Researcher: Which surface of the target, a PIN domain-containing protein from Thermofilum, does this minibinder cover?

The target sequence is MFPVLMSKKTESCLEAILDTSAIIFAAERGVGLLELAFSVPESVCKVIIPSPVVSELRNLAKGRGSRSRAARAALEVIEAGRSKHGSLLEVIDVSGLSTPVDDVILLLAKSGQRVVITADRKMKKKACALGVRVYSVAKAYLSAR

The starting binder is MSLYEFVEVPDRAFLFVRDKNGRYPYALLAERDENGRFVIRGQAPTEEEIRELAEEAAREAAQ

This is the structural model for those sequences.
């Protein structure tokens, strides 16, 4: 269910970048990525996922255990979102770069009208230090309930 | 210390990672696409691109 807040995104809207930790958190709680992203106190109109995040999830999904199962669920949630809401969820291709995923996310956020949603305290610290808007995935989750 | 340095010029944005010796072991580059939206370029900035940026910054600092 998308509330009335969604109708304002075309006038002044931000893209929400979800890192690997945020997507796994969402998958573990059974919360949709768009629902989560639209729950932050910003006018979010789109979710973006850098391709190295998808690669990390694919690598995690190869294992056994609860984290690997969550990674497989996260990949299914991404694909479902792209199939159902393709205009609202984008995987941004940055393949061909050998560079830390955090740095890709930070440049995307700092250079554009974007916010970061993460479960990782280290990422939150880095984003704050660069003046990048950043939200805890746990806080966004509580707002979505 | 590993600090980020962000530099934006009209059509490009750079993120530099600085090591504890004051050197920049790598950098990322974003460029404006056809819609004016910054997106990551799949290739790291070249040494020439970094030199040009450093020269521009030096000119601005001298003003």
């Amino acid at each position: 269910m998308f509330p009335v807040l969604m109708s304002k995104k075309t006038e002044s809207c931000l893209e929400a970048i979800l890192d690997t930790s945020a997507i796994i958190f969402a998958a573990e709680r059974g919360v949709g990525l768009l629902e989560l992203a639209f729950s932050v106190p910003e006018s979010v109109c789109k979710v973006i996922i850098p391709s190295p995040v998808v690669s990390e999830l694919r690598n995690l999904a190869k294992g056994r255990g609860s984290r690997s199962r969550a990674a497989r669920a996260a990949l299914e949630v991404i694909e479902a979102g792209r199939s159902k809401h393709g205009s609202l969820l984008e995987v941004i291709d940055v393949s061909g770069l050998s560079t830390p995923v955090d740095d890709v996310i930070l440049l995307l956020a700092k250079s554009g009208q974007r916010v970061v949603i993460t479960a990782d305290r280290k990422m939150k610290k880095k984003a704050c230090a660069l003046g990048v808007r950043v939200y805890s995935v746990a806080k966004a989750y509580l707002s979505a309930r | 210390m590993s600090l980020y340095e962000f530099v934006e010029v009209p059509d490009r944005a750079f993120l530099f990672v600085r090591d504890k010796n004051g050197r920049y072991p790598y950098a990322l580059l974003a460029e404006r696409d056809e819609n004016g939206r910054f997106v990551i370029r799949g290739q790291a900035p070249t040494e020439e691109e970094i030199r040009e940026l450093a020269e521009e910054a030096a000119r601005e600092a001298a003003q």

Modeller: Its strands lie across the target's helical face around Asp103 and Leu107, reaching Leu130 and the loop containing Thr99. Every structure and binding effect here is computed, not measured.

Researcher: Taking substitutions in the binder in turn, is the target predicted to be bound less tightly after Ala30Val?

Modeller: Yes, much less tightly. Ala30 rests against the target's Leu107, and valine leaves no reliable pose, perhaps because a branched side chain lacks room.

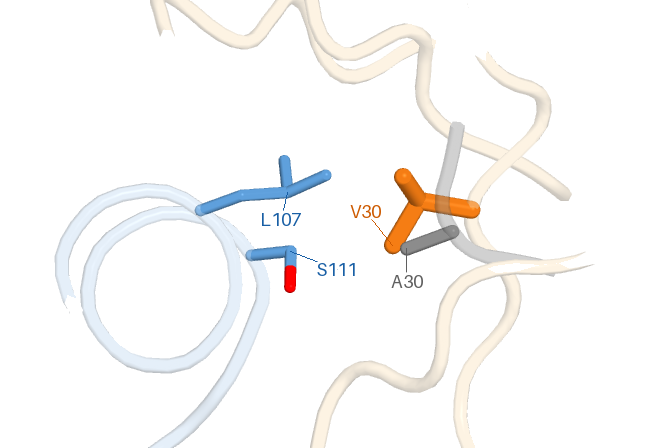
Ala30Val, overlaid on the earlier pose near target Leu107 and Ser111, with the old side chain gray, the new orange and target residues blue. Here and below, any dashes link polar atoms that lie close in one sampled model; the description keeps to bonds found in a majority of the models.

Researcher: Does Tyr26Trp leave predicted binding increased, decreased or unchanged?

Modeller: Sharply decreased. Tyr26, in a loop, touches the target's Pro100 and hydrogen-bonds to Asp103. Tryptophan yields no trustworthy complex; its double ring may be too bulky.

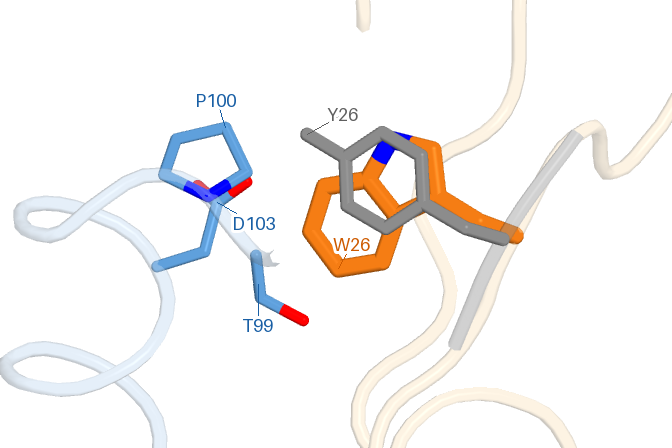
Tyr26Trp beside target Thr99, Pro100 and Asp103.

Researcher: What's the predicted outcome of Phe6Tyr with Gln43Glu?

Modeller: An improvement, making this the running best. Either ring at position 6 lies against the target's Leu107, Lys110 and Ser111, and either residue at 43 only grazes Leu97. These contacts explain little, and neither substitution can be credited alone.

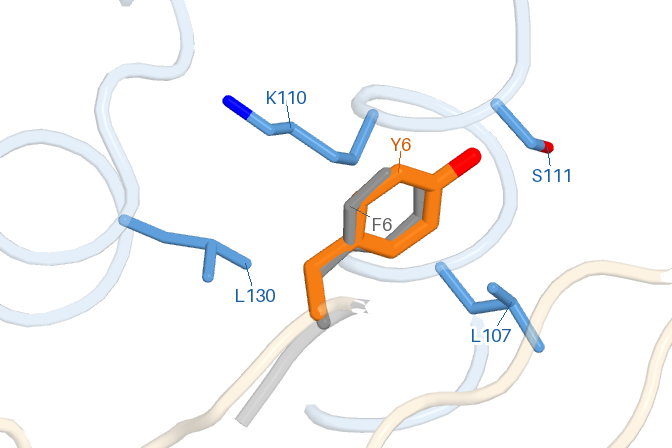
Phe6Tyr beside target Leu107, Lys110, Ser111 and Leu130.

Researcher: True or false: relative to the running best, Tyr6Leu with Tyr26Leu is expected to favor binding.

Modeller: False; it would strongly disfavor it. Both rings disappear, along with the hydroxyl that bonds to the target's Asp103, and no dependable pose remains. Either loss could be responsible.

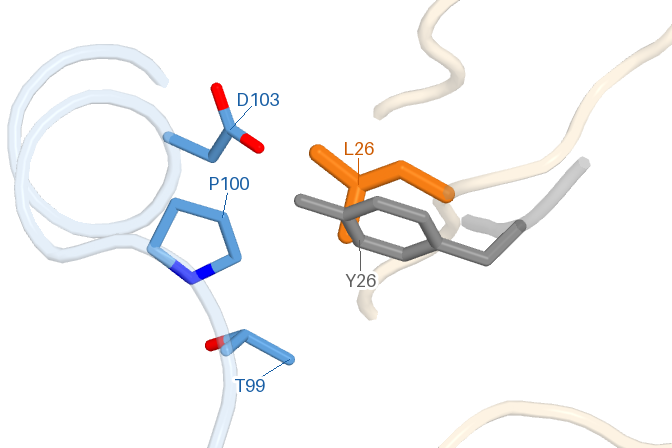
Tyr26Leu, overlaid on the earlier pose near target Thr99, Pro100 and Asp103.

Researcher: Is predicted binding lower or higher after Val9Thr?

Modeller: Higher, so it joins the running best. Neither residue at this first-strand position touches the target consistently, leaving the gain unexplained.

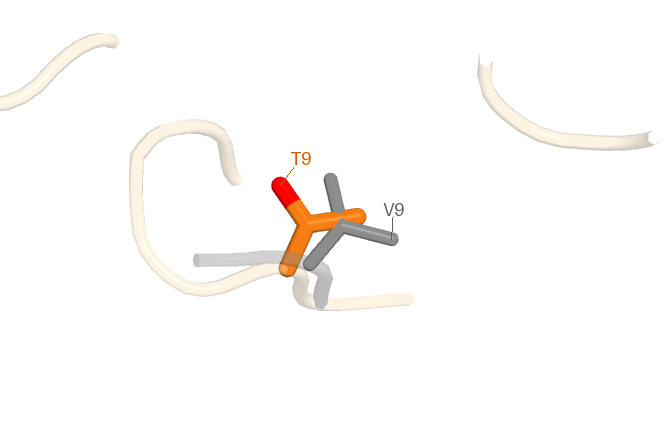
Val9Thr, with no target residue close enough to draw.

Researcher: Do the predictions show a looser hold after Leu15Ile?

Modeller: Yes, far looser. Leu15, on the second strand, nestles against the target's Asp103, Leu107 and Leu130. Isoleucine is equally greasy but branches nearer the backbone, and gives no convincing pose, suggesting that shape matters here.

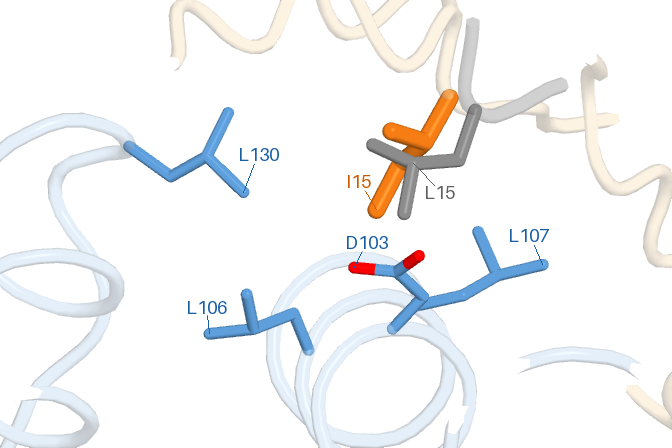
Leu15Ile among target Asp103, Leu106, Leu107 and Leu130.

Researcher: How would you classify the computed effect of Pro45Lys on binding?

Modeller: Increased, and the lysine is carried forward. Proline in this loop has no lasting contact, whereas the long, flexible lysine hydrogen-bonds to the target's Ser98, a plausible source of the gain.

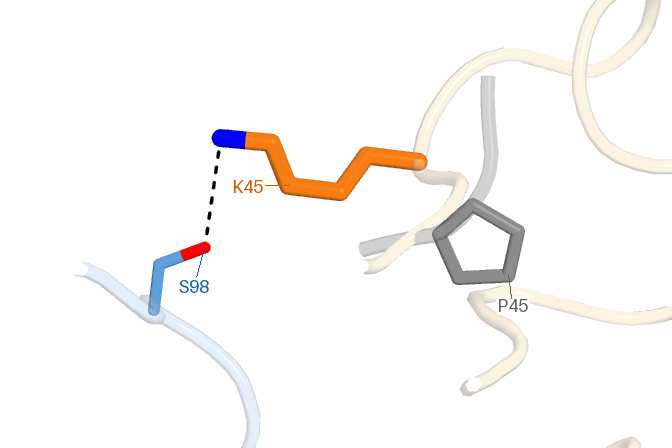
Pro45Lys near target Ser98, with the old binder overlaid on the new pose.

Researcher: What's the modelled result of Gly42Leu with Glu43Ile?

Modeller: A reduction in binding. In the running best, Glu43 now hydrogen-bonds to the side chains and backbone of the target's Ser98 and Thr99. Isoleucine merely leans on Thr99 and Pro100, while Leu42 loses glycine's faint touch on Leu97. The binder's Tyr26 and Leu28 also leave Thr99. Although Lys45 gains a bond to Ser98's backbone, losing the glutamate's network probably hurts.

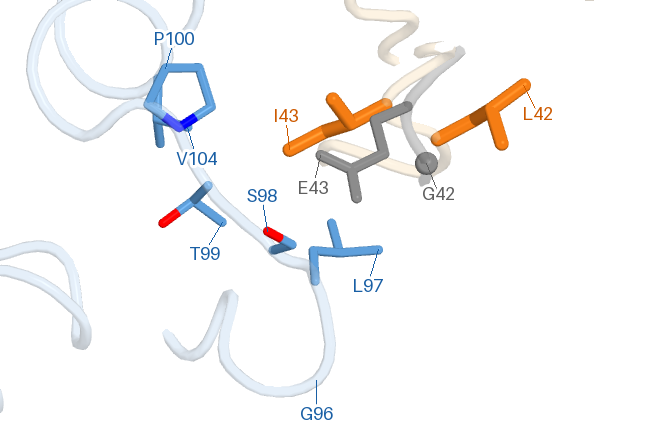
Glu43Ile and Gly42Leu beside the target's Gly96 to Pro100 and Val104.

Researcher: True or false: Tyr26His is predicted to favor binding.

Modeller: False; binding would be about the same, so tyrosine stays. Histidine stops packing against the target's Asp103 but keeps the hydrogen bond and touches Thr99 and Pro100. A single ring with a hydrogen donor seems sufficient.

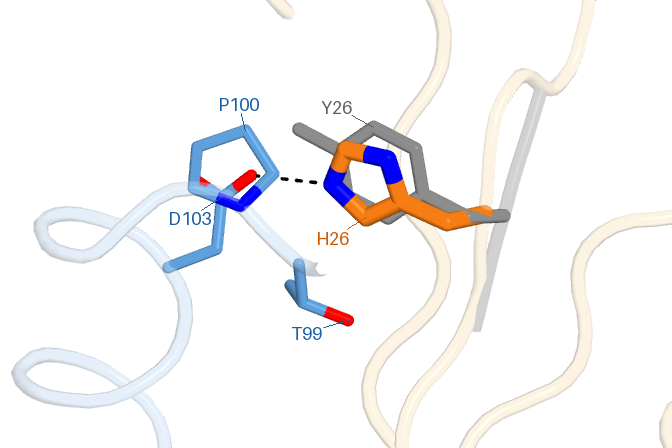
Tyr26His beside target Thr99, Pro100 and Asp103.

Researcher: Is modelled binding lower or higher with Leu28Glu?

Modeller: Far lower. Leu28, on the third strand, sits among the target's Thr99, Asp103, Val104 and Leu107. Glutamate produces no credible pose, probably because it would bury a negative charge beside an aspartate and hydrophobic side chains.

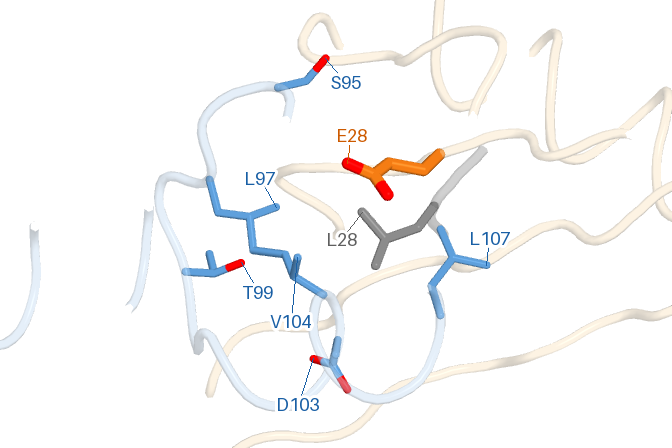
Leu28Glu near target Thr99, Asp103, Val104 and Leu107.

Researcher: Should we expect weaker binding after Tyr4Phe?

Modeller: Yes, weaker in the predictions. Tyr4 hydrogen-bonds to the target's Asp103 and lies against Leu106, Lys126 and Leu130. Phenylalanine keeps the latter contacts and adds Ala129, while the binder's Leu3 reaches Lys126, but its hold on Asp103 is gone. The hydroxyl appears worth more than the extra packing.

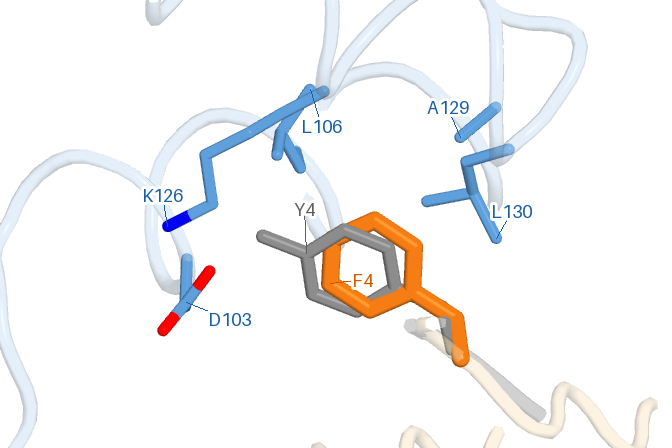
Tyr4Phe among target Asp103, Leu106, Lys126, Ala129 and Leu130.

Researcher: With Tyr4Phe and Tyr6Phe together, is computed binding increased, decreased or unchanged?

Modeller: Decreased. Phe6 keeps tyrosine's contacts, but Phe4 loses the target's Asp103 and Lys126. A backbone hydrogen bond from the binder's Phe38 to Arg114 doesn't compensate. Tyr4Phe is unfavorable alone, so it could account for this.

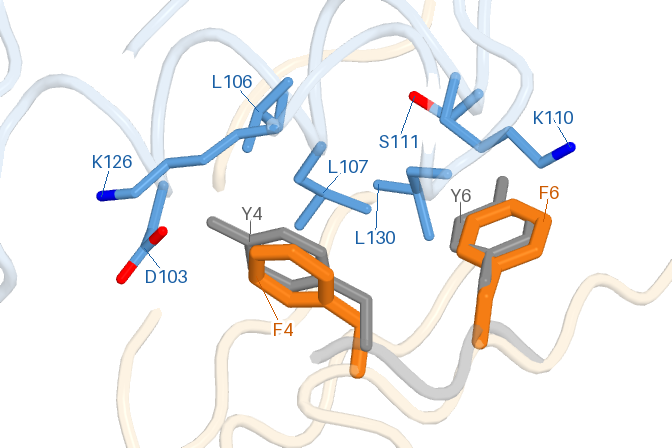
Tyr4Phe and Tyr6Phe near target Asp103, Leu107, Lys110 and Leu130.

Researcher: What binding outcome is predicted for Leu29Tyr?

Modeller: An improvement, which enters the running best. Both residues only brush the target's Leu107, but the binder's Leu15 regains its packing against Asp103. The benefit may be indirect, through how the strands settle.

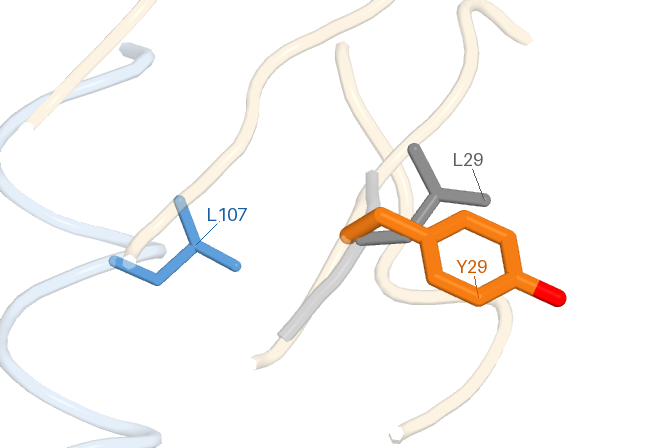
Leu29Tyr near target Leu107.

Researcher: True or false: on this running best, Tyr26His would favor modelled binding.

Modeller: False; it is essentially unaffected, and tyrosine remains. Histidine again preserves the hydrogen bond to the target's Asp103 and the contacts with Thr99 and Pro100.

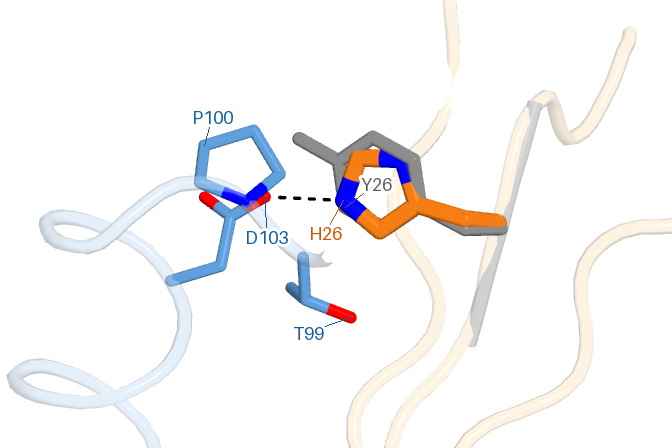
Tyr26His with target Thr99, Pro100 and Asp103.

Researcher: Is predicted binding lower or higher after Asp11Asn with Glu52Ala?

Modeller: Neither; it is much the same, and the pair isn't kept. These loop and helix positions lose their negative charges, but neither engages the target steadily, before or after.

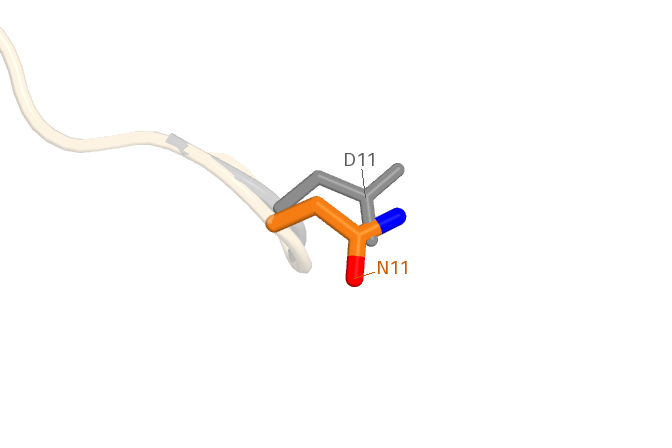
Asp11Asn, with no target residue within drawing range.

Researcher: Is the target expected to be held less tightly after Tyr29Ile with Glu43Met?

Modeller: Yes, less tightly. Ile29 loses the light touch on the target's Leu107, and Met43 only rests on Thr99, without glutamate's hydrogen bonds. In the binder, Lys45 releases Ser98 and Tyr26 leaves Thr99, though Ile40 gains Leu97. The target's loop seems to prefer polar partners, but Ile29 may share the blame.

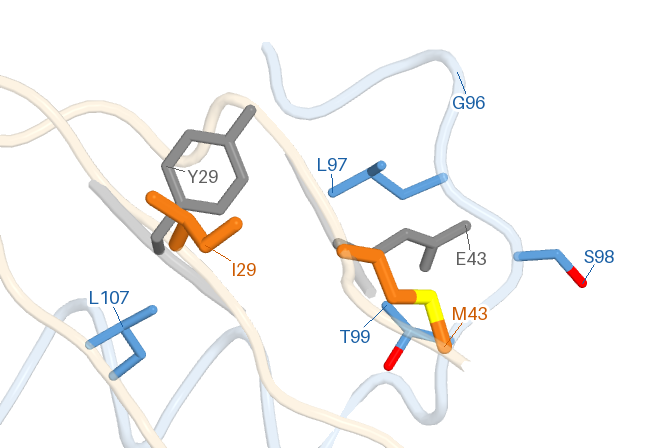
Glu43Met and Tyr29Ile near the target's Gly96 to Thr99 and Leu107.

Researcher: How would you classify Met1Glu's predicted effect on binding?

Modeller: Essentially unchanged, so methionine stays. The binder's first residue makes no persistent target contact, whether hydrophobic or charged.

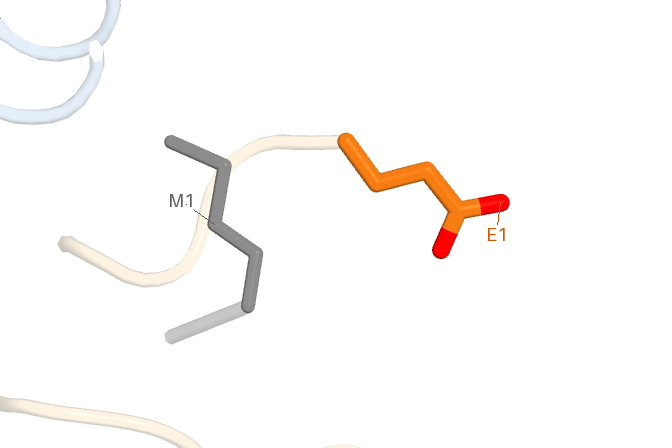
Met1Glu, with the old binder overlaid on the new pose and no target residue near enough to draw.

Researcher: What's the computed outcome of Tyr4Asn with Glu43Met?

Modeller: A large reduction in binding. Asn4 still hydrogen-bonds to the target's Asp103, but of the ring's packing only Leu130 remains. Met43 again forfeits the bonds to Ser98 and Thr99, and the binder's Lys45 loses Ser98. The drop exceeds that of the other Met43 variant, hinting that position 4 needs its ring too, though neither substitution is isolated.

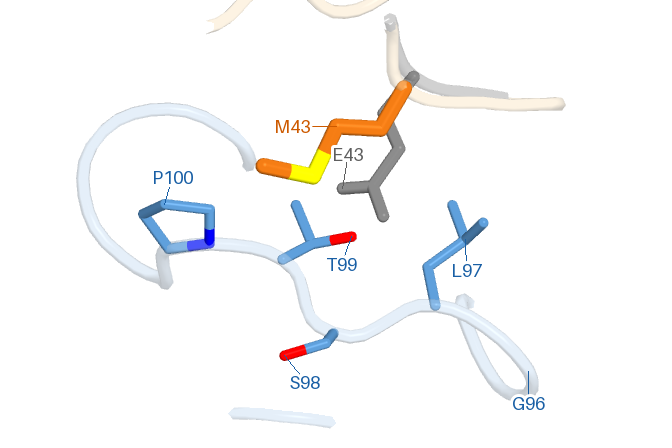
Glu43Met beside the target's Gly96 to Pro100.

Researcher: True or false: Arg51Glu is predicted to favor binding.

Modeller: False; there is no meaningful shift, and arginine stays. This charge reversal falls on the binder's helix, where neither residue has a stable target contact.

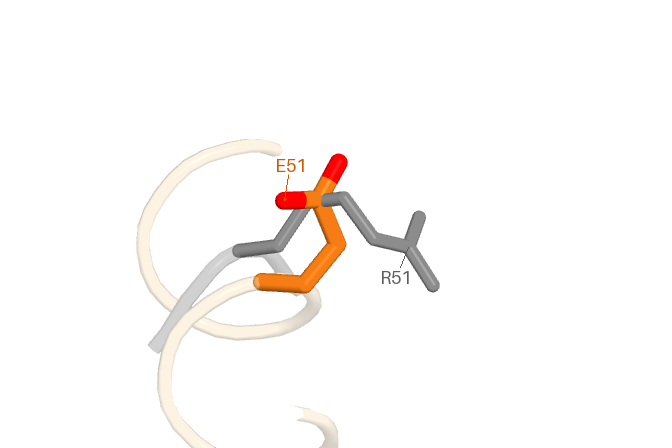
Arg51Glu, with no target residue close enough to show.

Researcher: Which design comes out best overall?

Modeller: The variant carrying Phe6Tyr, Val9Thr, Leu29Tyr, Gln43Glu and Pro45Lys. It is predicted to bind far better than the start, with a confidently modelled interface.

Its sequence is MSLYEYVETPDRAFLFVRDKNGRYPYALYAERDENGRFVIRGEAKTEEEIRELAEEAAREAAQ

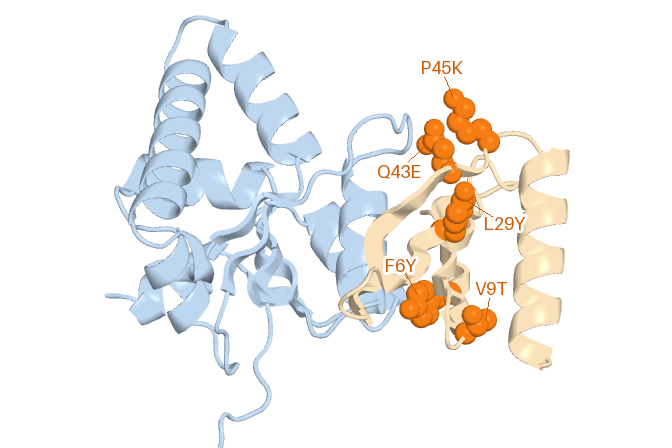
The whole final complex, with the target pale blue, the binder pale orange and side chains differing from the start as orange spheres.

Researcher: What does this target want from a binder?

Modeller: The predictions favor a closely fitted hydrophobic center over the target's Leu107, built from the binder's Leu15, Leu28 and Ile40, with a small residue at 30 and an aromatic ring at 6. For the target's Asp103, they favor rings that donate hydrogen bonds: tyrosine at binder position 4, and tyrosine or histidine at 26. For the target's Ser98 and Thr99, they favor polar partners, the binder's Glu43 and Lys45.

The binder's Phe38 also rests on Ser111, and its Arg37 forms salt bridges with Glu15 and Glu90 despite nearby positive charges, though neither position is varied. Thr9 and Tyr29 help for less clear reasons.

The predictions argue against branching near the backbone at binder positions 15 and 30, a negative charge at 28, tryptophan at 26, losing the hydroxyl at 4 and, judging from paired substitutions, a hydrophobic residue at 43.